User: The target is a Dabb family protein from Methylocystis: MAPNQSSGSRVTHVILVSFYSHVSQAVREETLFNFRRLGDDCGGLGAGILFWRADWNLDQRKNYHLIAVSVFENEDALRSYVAHPKHKGFASDLSKIADWVVGDIAVGLPVVDR
The starting design is an 89-residue minibinder: GLPPEVRAEVRAMSPEERNALRRFYHRLATAGYFGEPPSEEGLRLAAEAKRSANGEEGRWLAMLNRLSPEEREALIAELNALDPEALYV

Predicted starting complex, target first:
């Protein structure tokens, strides 16, 4: 396949996590701790992971408890992250205790045109 | 481990069917169906599944009810192994 080497459009990657109702607060806290480290565990900036934050959802009334937001330098960086053993391990552990939804948008970050 | 007959059934499903099963499991689990005691919302979802006209969710519910918590974890692991590209955080 001839690679499409277009501009290297960045990808903003968003995750909203809904823990199963019986999952303890301790396990939820451990999950957040591990989620915060996952970007660096997968190679961080050197692997094209430009931004990585995870935290509690401020409004949990709709039953989404954690949110993670990340930015990848391009689709190839995202694909490498998805293939990374640390991501696979984290996703496998999470699938036993939670559901989640994924959003990916191909934005070269919104430019604030002043 | 996952009972052999359940493993065989899951392996015979299409990727779309496995995704639907995963989503059904997650709906029950996040609603609290597998809690002690099961939540009121979880029980409503289970009742809806039993009334499903095509019987698909009813069959899945029956399968899930036969599994221990450990076996349900094994089911998720099997779904992940069969459709690894869907496992994406």
Where do they meet?

Reply: The binder's helix 2 lies against target S18, Y20 and D99, and helix 5 meets target S95. Its tail, L87 to V89, reaches between the target's helices and strands, around W100. All structures and binding effects here are computed, not measured.

User: Binder Y25 touches target Y20, N80 hydrogen-bonds to target S95, and L87 and V89 both contact target A91 and W100. Is Y25H+N80G+L87A+V89M worth pursuing?

Reply: No, it is predicted to bind far worse than the start. No reliable pose emerges. Lost packing and a lost hydrogen bond may contribute, but no substitution can be singled out.

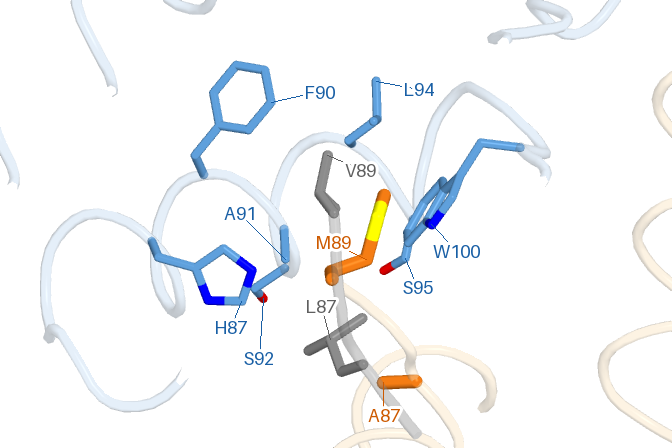
V89M and L87A on the earlier pose near target A91, L94 and W100, with old side chains gray, new ones orange and target residues blue. Dashes in these pictures mark polar contacts in a single prediction; the description keeps to bonds found in a majority of the models.

User: Binder F34, G35, E73 and A81 make no steady target contact. Can F34L+G35Q+E73D+A81E be regarded as beneficial?

Reply: Yes, the predicted benefit is large, and this becomes the current lead. Q35 hydrogen-bonds to target S21 and D73 rests against target K96, while L34 and E81 stay unengaged. The added contacts plausibly help, though neither is tested alone.

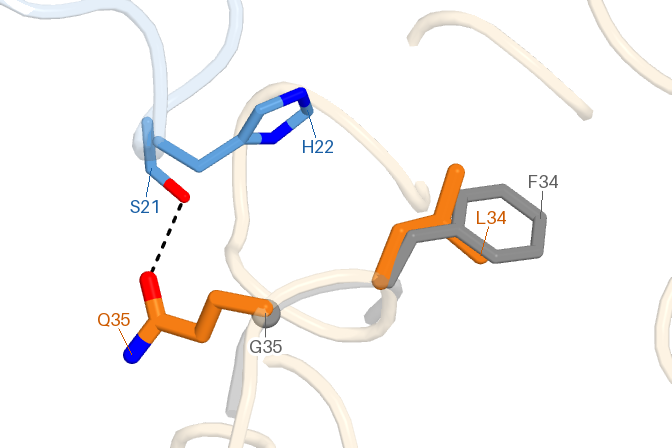
G35Q and F34L, shown with target S21 and H22.

User: Binder H26 contacts target Y20 and D99, A29 target Y20 and S21, D73 target K96, and I76 target S95. Does H26Y+A29K+D73R+I76L gain or lose affinity against the current lead?

Reply: It loses a great deal of predicted affinity and has no dependable placement. Larger side chains may crowd target Y20, and arginine may repel target K96.

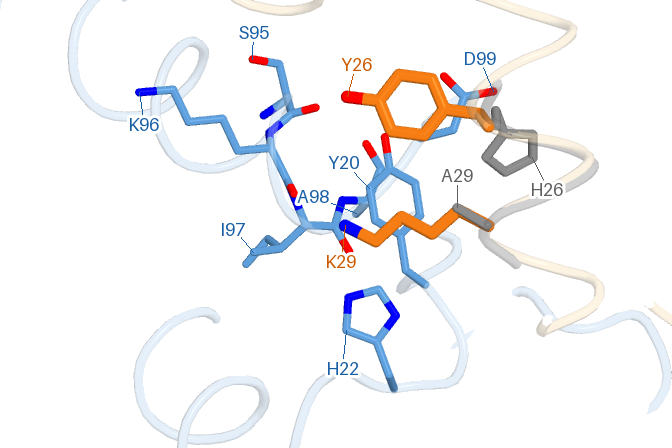
H26Y and A29K on the earlier pose near target Y20 and D99.

User: Binder H26 leans on target Y20 and hydrogen-bonds to target D99. What's H26K likely to do to binding?

Reply: Likely enhance it, and that prediction makes this the current lead. K26 touches both residues and hydrogen-bonds to target Y20 and the backbone of target S95 and A98. Lysine's reach probably brings its amine to those carbonyls, with the acidic target D99 favorably close.

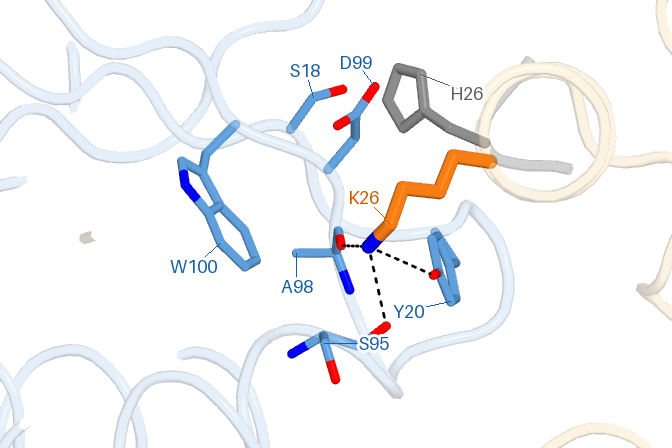
H26K among target Y20, S95, A98 and D99.

User: Binder A29 sits against target Y20 and shares a backbone hydrogen bond with target S21. Tell me whether A29H leaves binding better or worse.

Reply: Far worse, by prediction, with no convincing pose. An imidazole ring probably cannot fit where the two backbones approach so closely.

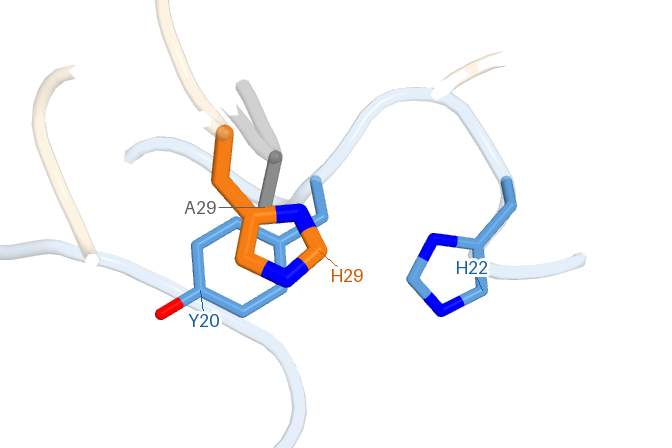
A29H beside target Y20 and H22.

User: Binder K26, A29 and T30 surround target Y20, T30 also touches target S18, and L87 meets target A91. Is K26L+A29E+T30I+L87V worth pursuing?

Reply: No, modelled binding is much weaker than the current lead's. The complex is too uncertain to read contacts from, but removing the amine and enlarging position 29 are both plausible causes.

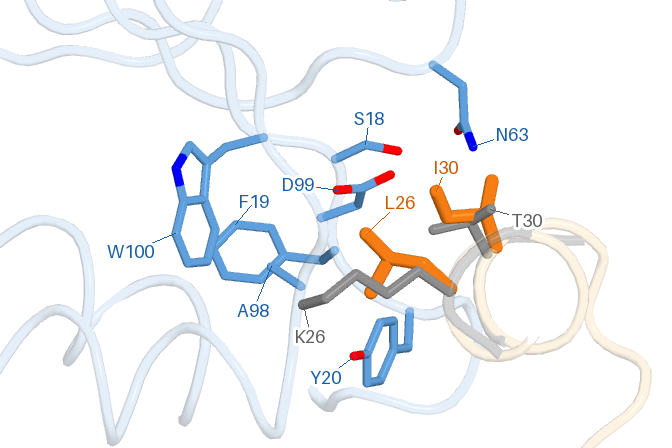
K26L and T30I on the earlier pose near target S18, Y20 and D99.

User: Binder K26 and T30 contact target Y20, Q35 bonds to target S21, and L87 touches target A91. Can K26N+T30D+Q35L+L87M be considered beneficial?

Reply: No, it is predicted to be highly detrimental, and no clear pose forms. Asparagine may fall short of lysine's partners, and leucine cannot make glutamine's side-chain hydrogen bond.

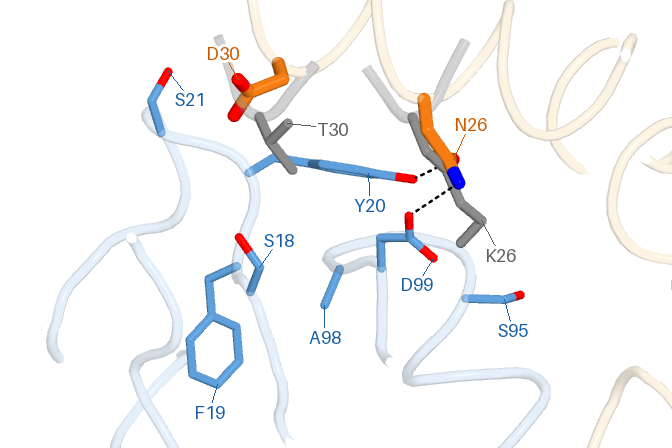
K26N and T30D near target S18, Y20 and D99.

User: Binder Y88 lies against target H13, V82 and V102 and hydrogen-bonds to target D104. Explain whether Y88H gains or loses affinity.

Reply: It loses predicted affinity. H88 keeps that packing and a backbone bond to target W100, but the bond to target D104 disappears, as does binder V89's contact with target I15. Histidine is probably too short to stand in for tyrosine's hydroxyl.

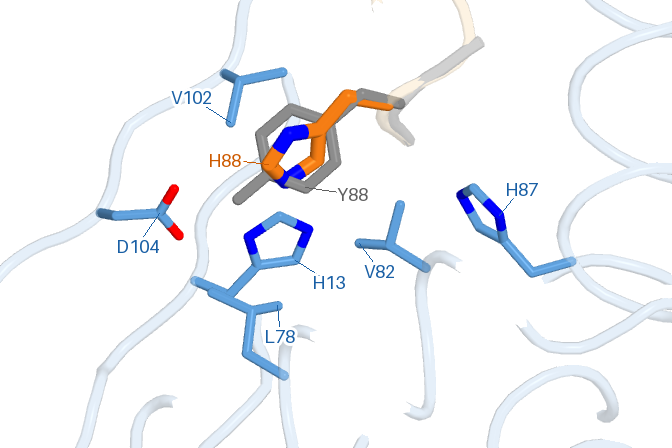
Y88H among target H13, V82, V102 and D104.

User: Binder K26, Q35 and N80 hydrogen-bond to target Y20, S21 and S95 respectively, and L87 touches target A91. What's K26R+Q35G+N80D+L87D likely to do?

Reply: Likely diminish binding sharply, with no trustworthy pose predicted. Arginine keeps the charge but may not fit lysine's space, although the other substitutions could equally be responsible.

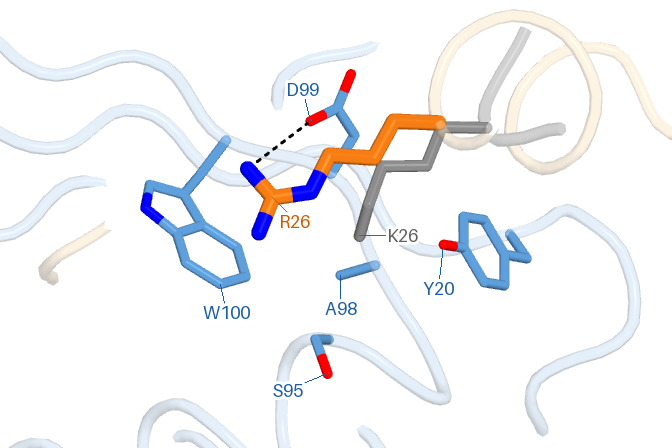
K26R near target Y20, S95, A98 and D99.

User: Binder K26 bonds to target Y20 and the backbone of target S95 and A98. Does K26L alone leave binding better or worse?

Reply: Far worse, the prediction says, and the binder finds no settled position. Leucine's side chain cannot donate hydrogen bonds, which suggests that nonpolar packing is not enough here.

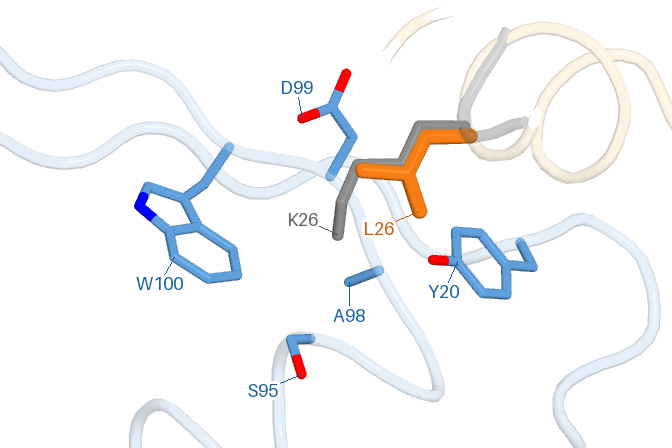
K26L on the earlier pose near target Y20, S95 and A98.

User: Binder Y25 and A29 touch target Y20, D73 target K96, and L87 target A91. Is Y25V+A29W+D73W+L87Q worth pursuing?

Reply: No, it is expected to bind much more weakly, and its placement is unresolved. Tryptophan at the tight position 29 is one suspect, though it is not isolated here.

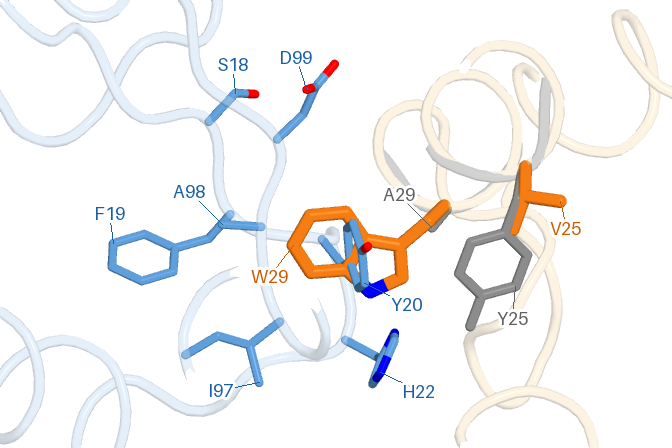
A29W and Y25V on the earlier pose near target Y20 and H22.

User: Binder L87 rests on target A91. Can L87D be regarded as beneficial?

Reply: No, the computed effect is strongly detrimental. D87 hydrogen-bonds to target S95 and touches target W100. Meanwhile, binder K26 shifts from the backbone of target S95 to its side chain, and binder A29 loses its backbone bond to target S21. The new contacts probably cannot repay placing a charge against a largely nonpolar patch.

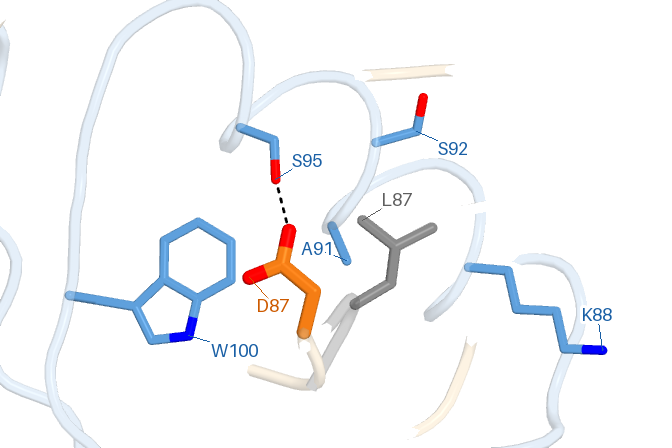
L87D near target A91, S95 and W100.

User: Starting from that same leucine against target A91, does L87P gain or lose affinity?

Reply: It loses heavily in the prediction, leaving no credible pose. Proline restricts the backbone and may keep binder Y88 and V89 from seating.

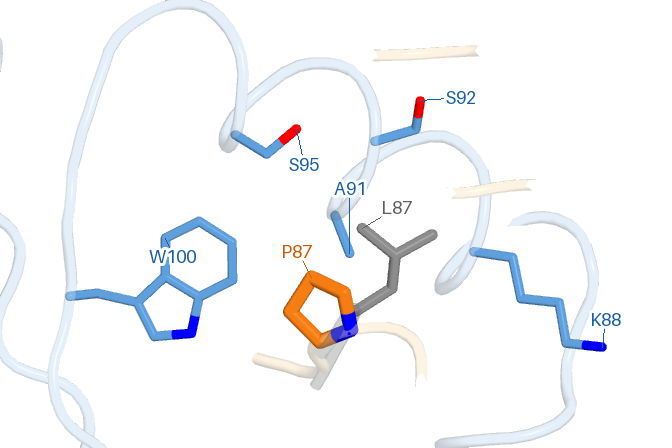
L87P near target A91, S92 and W100.

User: What's L87I, at the same contact with target A91, likely to do?

Reply: Likely diminish binding, though the predicted loss is smaller than with aspartate or proline. I87 only grazes target H87, A91 and W100. Isoleucine is similarly hydrophobic but branches closer to the backbone, so shape seems to matter too.

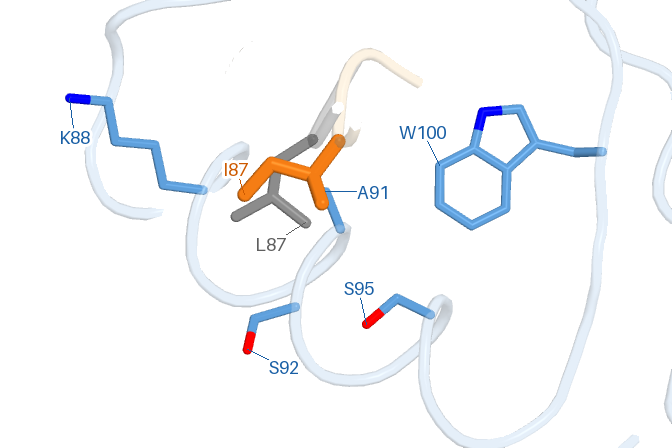
L87I beside target A91, S92 and W100.

User: Binder R23 forms a salt bridge with target D99, K26 bonds to target Y20, I76 touches target S95, and Y88 bonds to target D104. Tell me whether R23K+K26A+I76K+Y88A binds better or worse.

Reply: Far worse, as modelled. K23 has no steady contact, A26 merely touches target D99, and A88 retains only target V82 and the backbone bond to target W100. Binder V89 also loses target I15. K76 gains a bond to the backbone of target K96 and L87 picks up target W100, apparently too little to compensate.

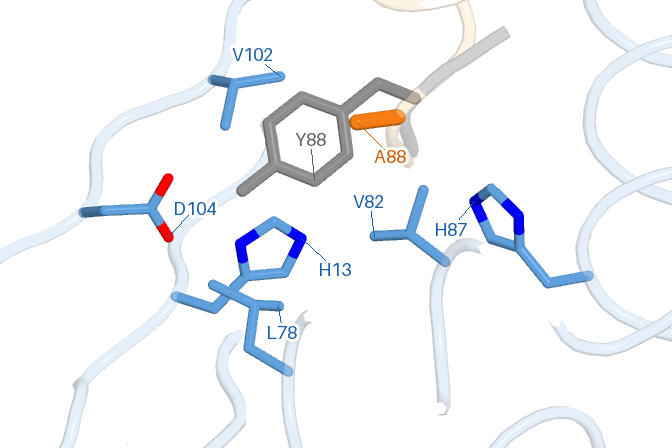
Y88A among target H13, V82, V102 and D104.

User: Binder R23 and K26 contact target D99, L87 meets target A91, and V89 nestles among target I15, F35, F90, A91, L94 and W100. Is R23H+K26Y+L87W+V89L worth pursuing?

Reply: No, predicted binding falls steeply, with no well-defined complex. The larger tail residues may overfill their space while helix 2 gives up polar contacts, but these effects cannot be separated.

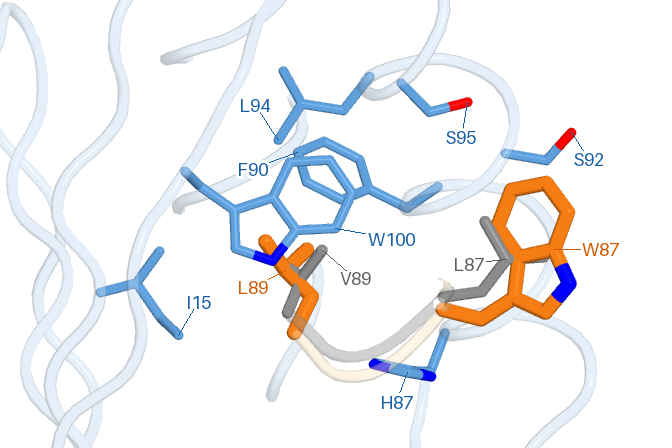
V89L and L87W near target I15, F90, L94 and W100.

User: Binder A29 lies close against target Y20 and S21. Can A29Q be considered beneficial?

Reply: No, it is predicted to be very detrimental, and no reliable arrangement appears. Flexible glutamine fares like histidine, suggesting that there is little room beyond a methyl group.

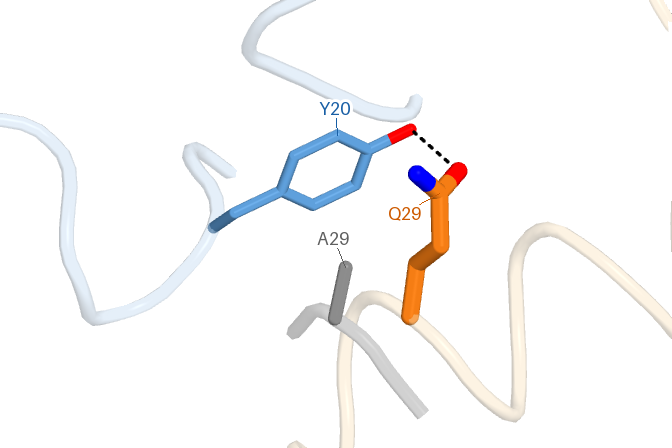
A29Q beside target Y20.

User: Binder R23 pairs with target D99, T30 touches target S18 and Y20, Q35 target S21, and D73 target K96. Explain whether R23Y+T30S+Q35D+D73N gains or loses affinity.

Reply: It loses predicted affinity by a wide margin. D35 and N73 keep their partners, but Y23 disengages and S30 only brushes target Y20 and D99. Binder K26 gains a salt bridge to target D99 but loses its bond to the backbone of target S95, and both K26 and Y25 stop packing against target Y20. A looser hold on that ring may explain the loss.

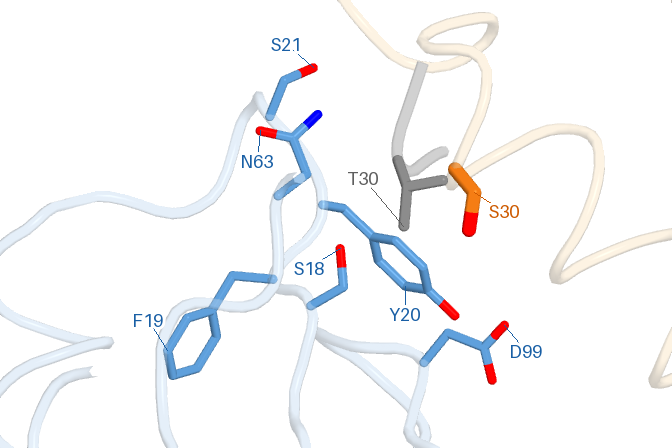
T30S near target S18, Y20 and D99.

User: Which design comes out best overall?

Reply: The one carrying H26K+F34L+G35Q+E73D+A81E, which has a confidently modelled interface and is predicted to bind far better than the start. Its sequence is: GLPPEVRAEVRAMSPEERNALRRFYKRLATAGYLQEPPSEEGLRLAAEAKRSANGEEGRWLAMLNRLSPEERDALIAELNELDPEALYV

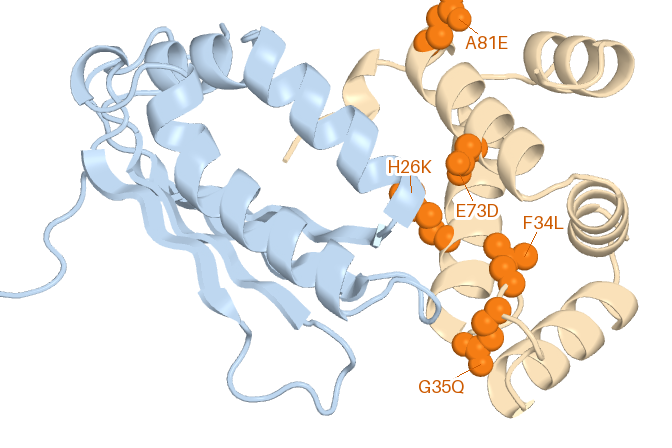
The whole final complex, with the target pale blue, the binder pale orange and side chains that differ from the start as orange spheres.

User: What does this target want from a binder?

Reply: The predictions favor a close fit around target Y20 and a well-seated tail. On the binder's helix 2, that means lysine at 26 to reach the backbone of target S95 and A98, and a small alanine at 29. In the tail, they favor leucine at 87 against target A91 and tyrosine at 88 to reach target D104.

Support for other binder positions comes only from contacts and combined substitutions: V89 in the hydrophobic pocket, R23 paired with target D99, Y25 and T30 against target Y20, a hydrogen-bonding residue at 35 for target S21, and D73, I76 and N80 along target S95 and K96.

The predictions argue against bulk at 29, a nonpolar replacement at 26, a shorter side chain at 88, and aspartate, proline or isoleucine at 87.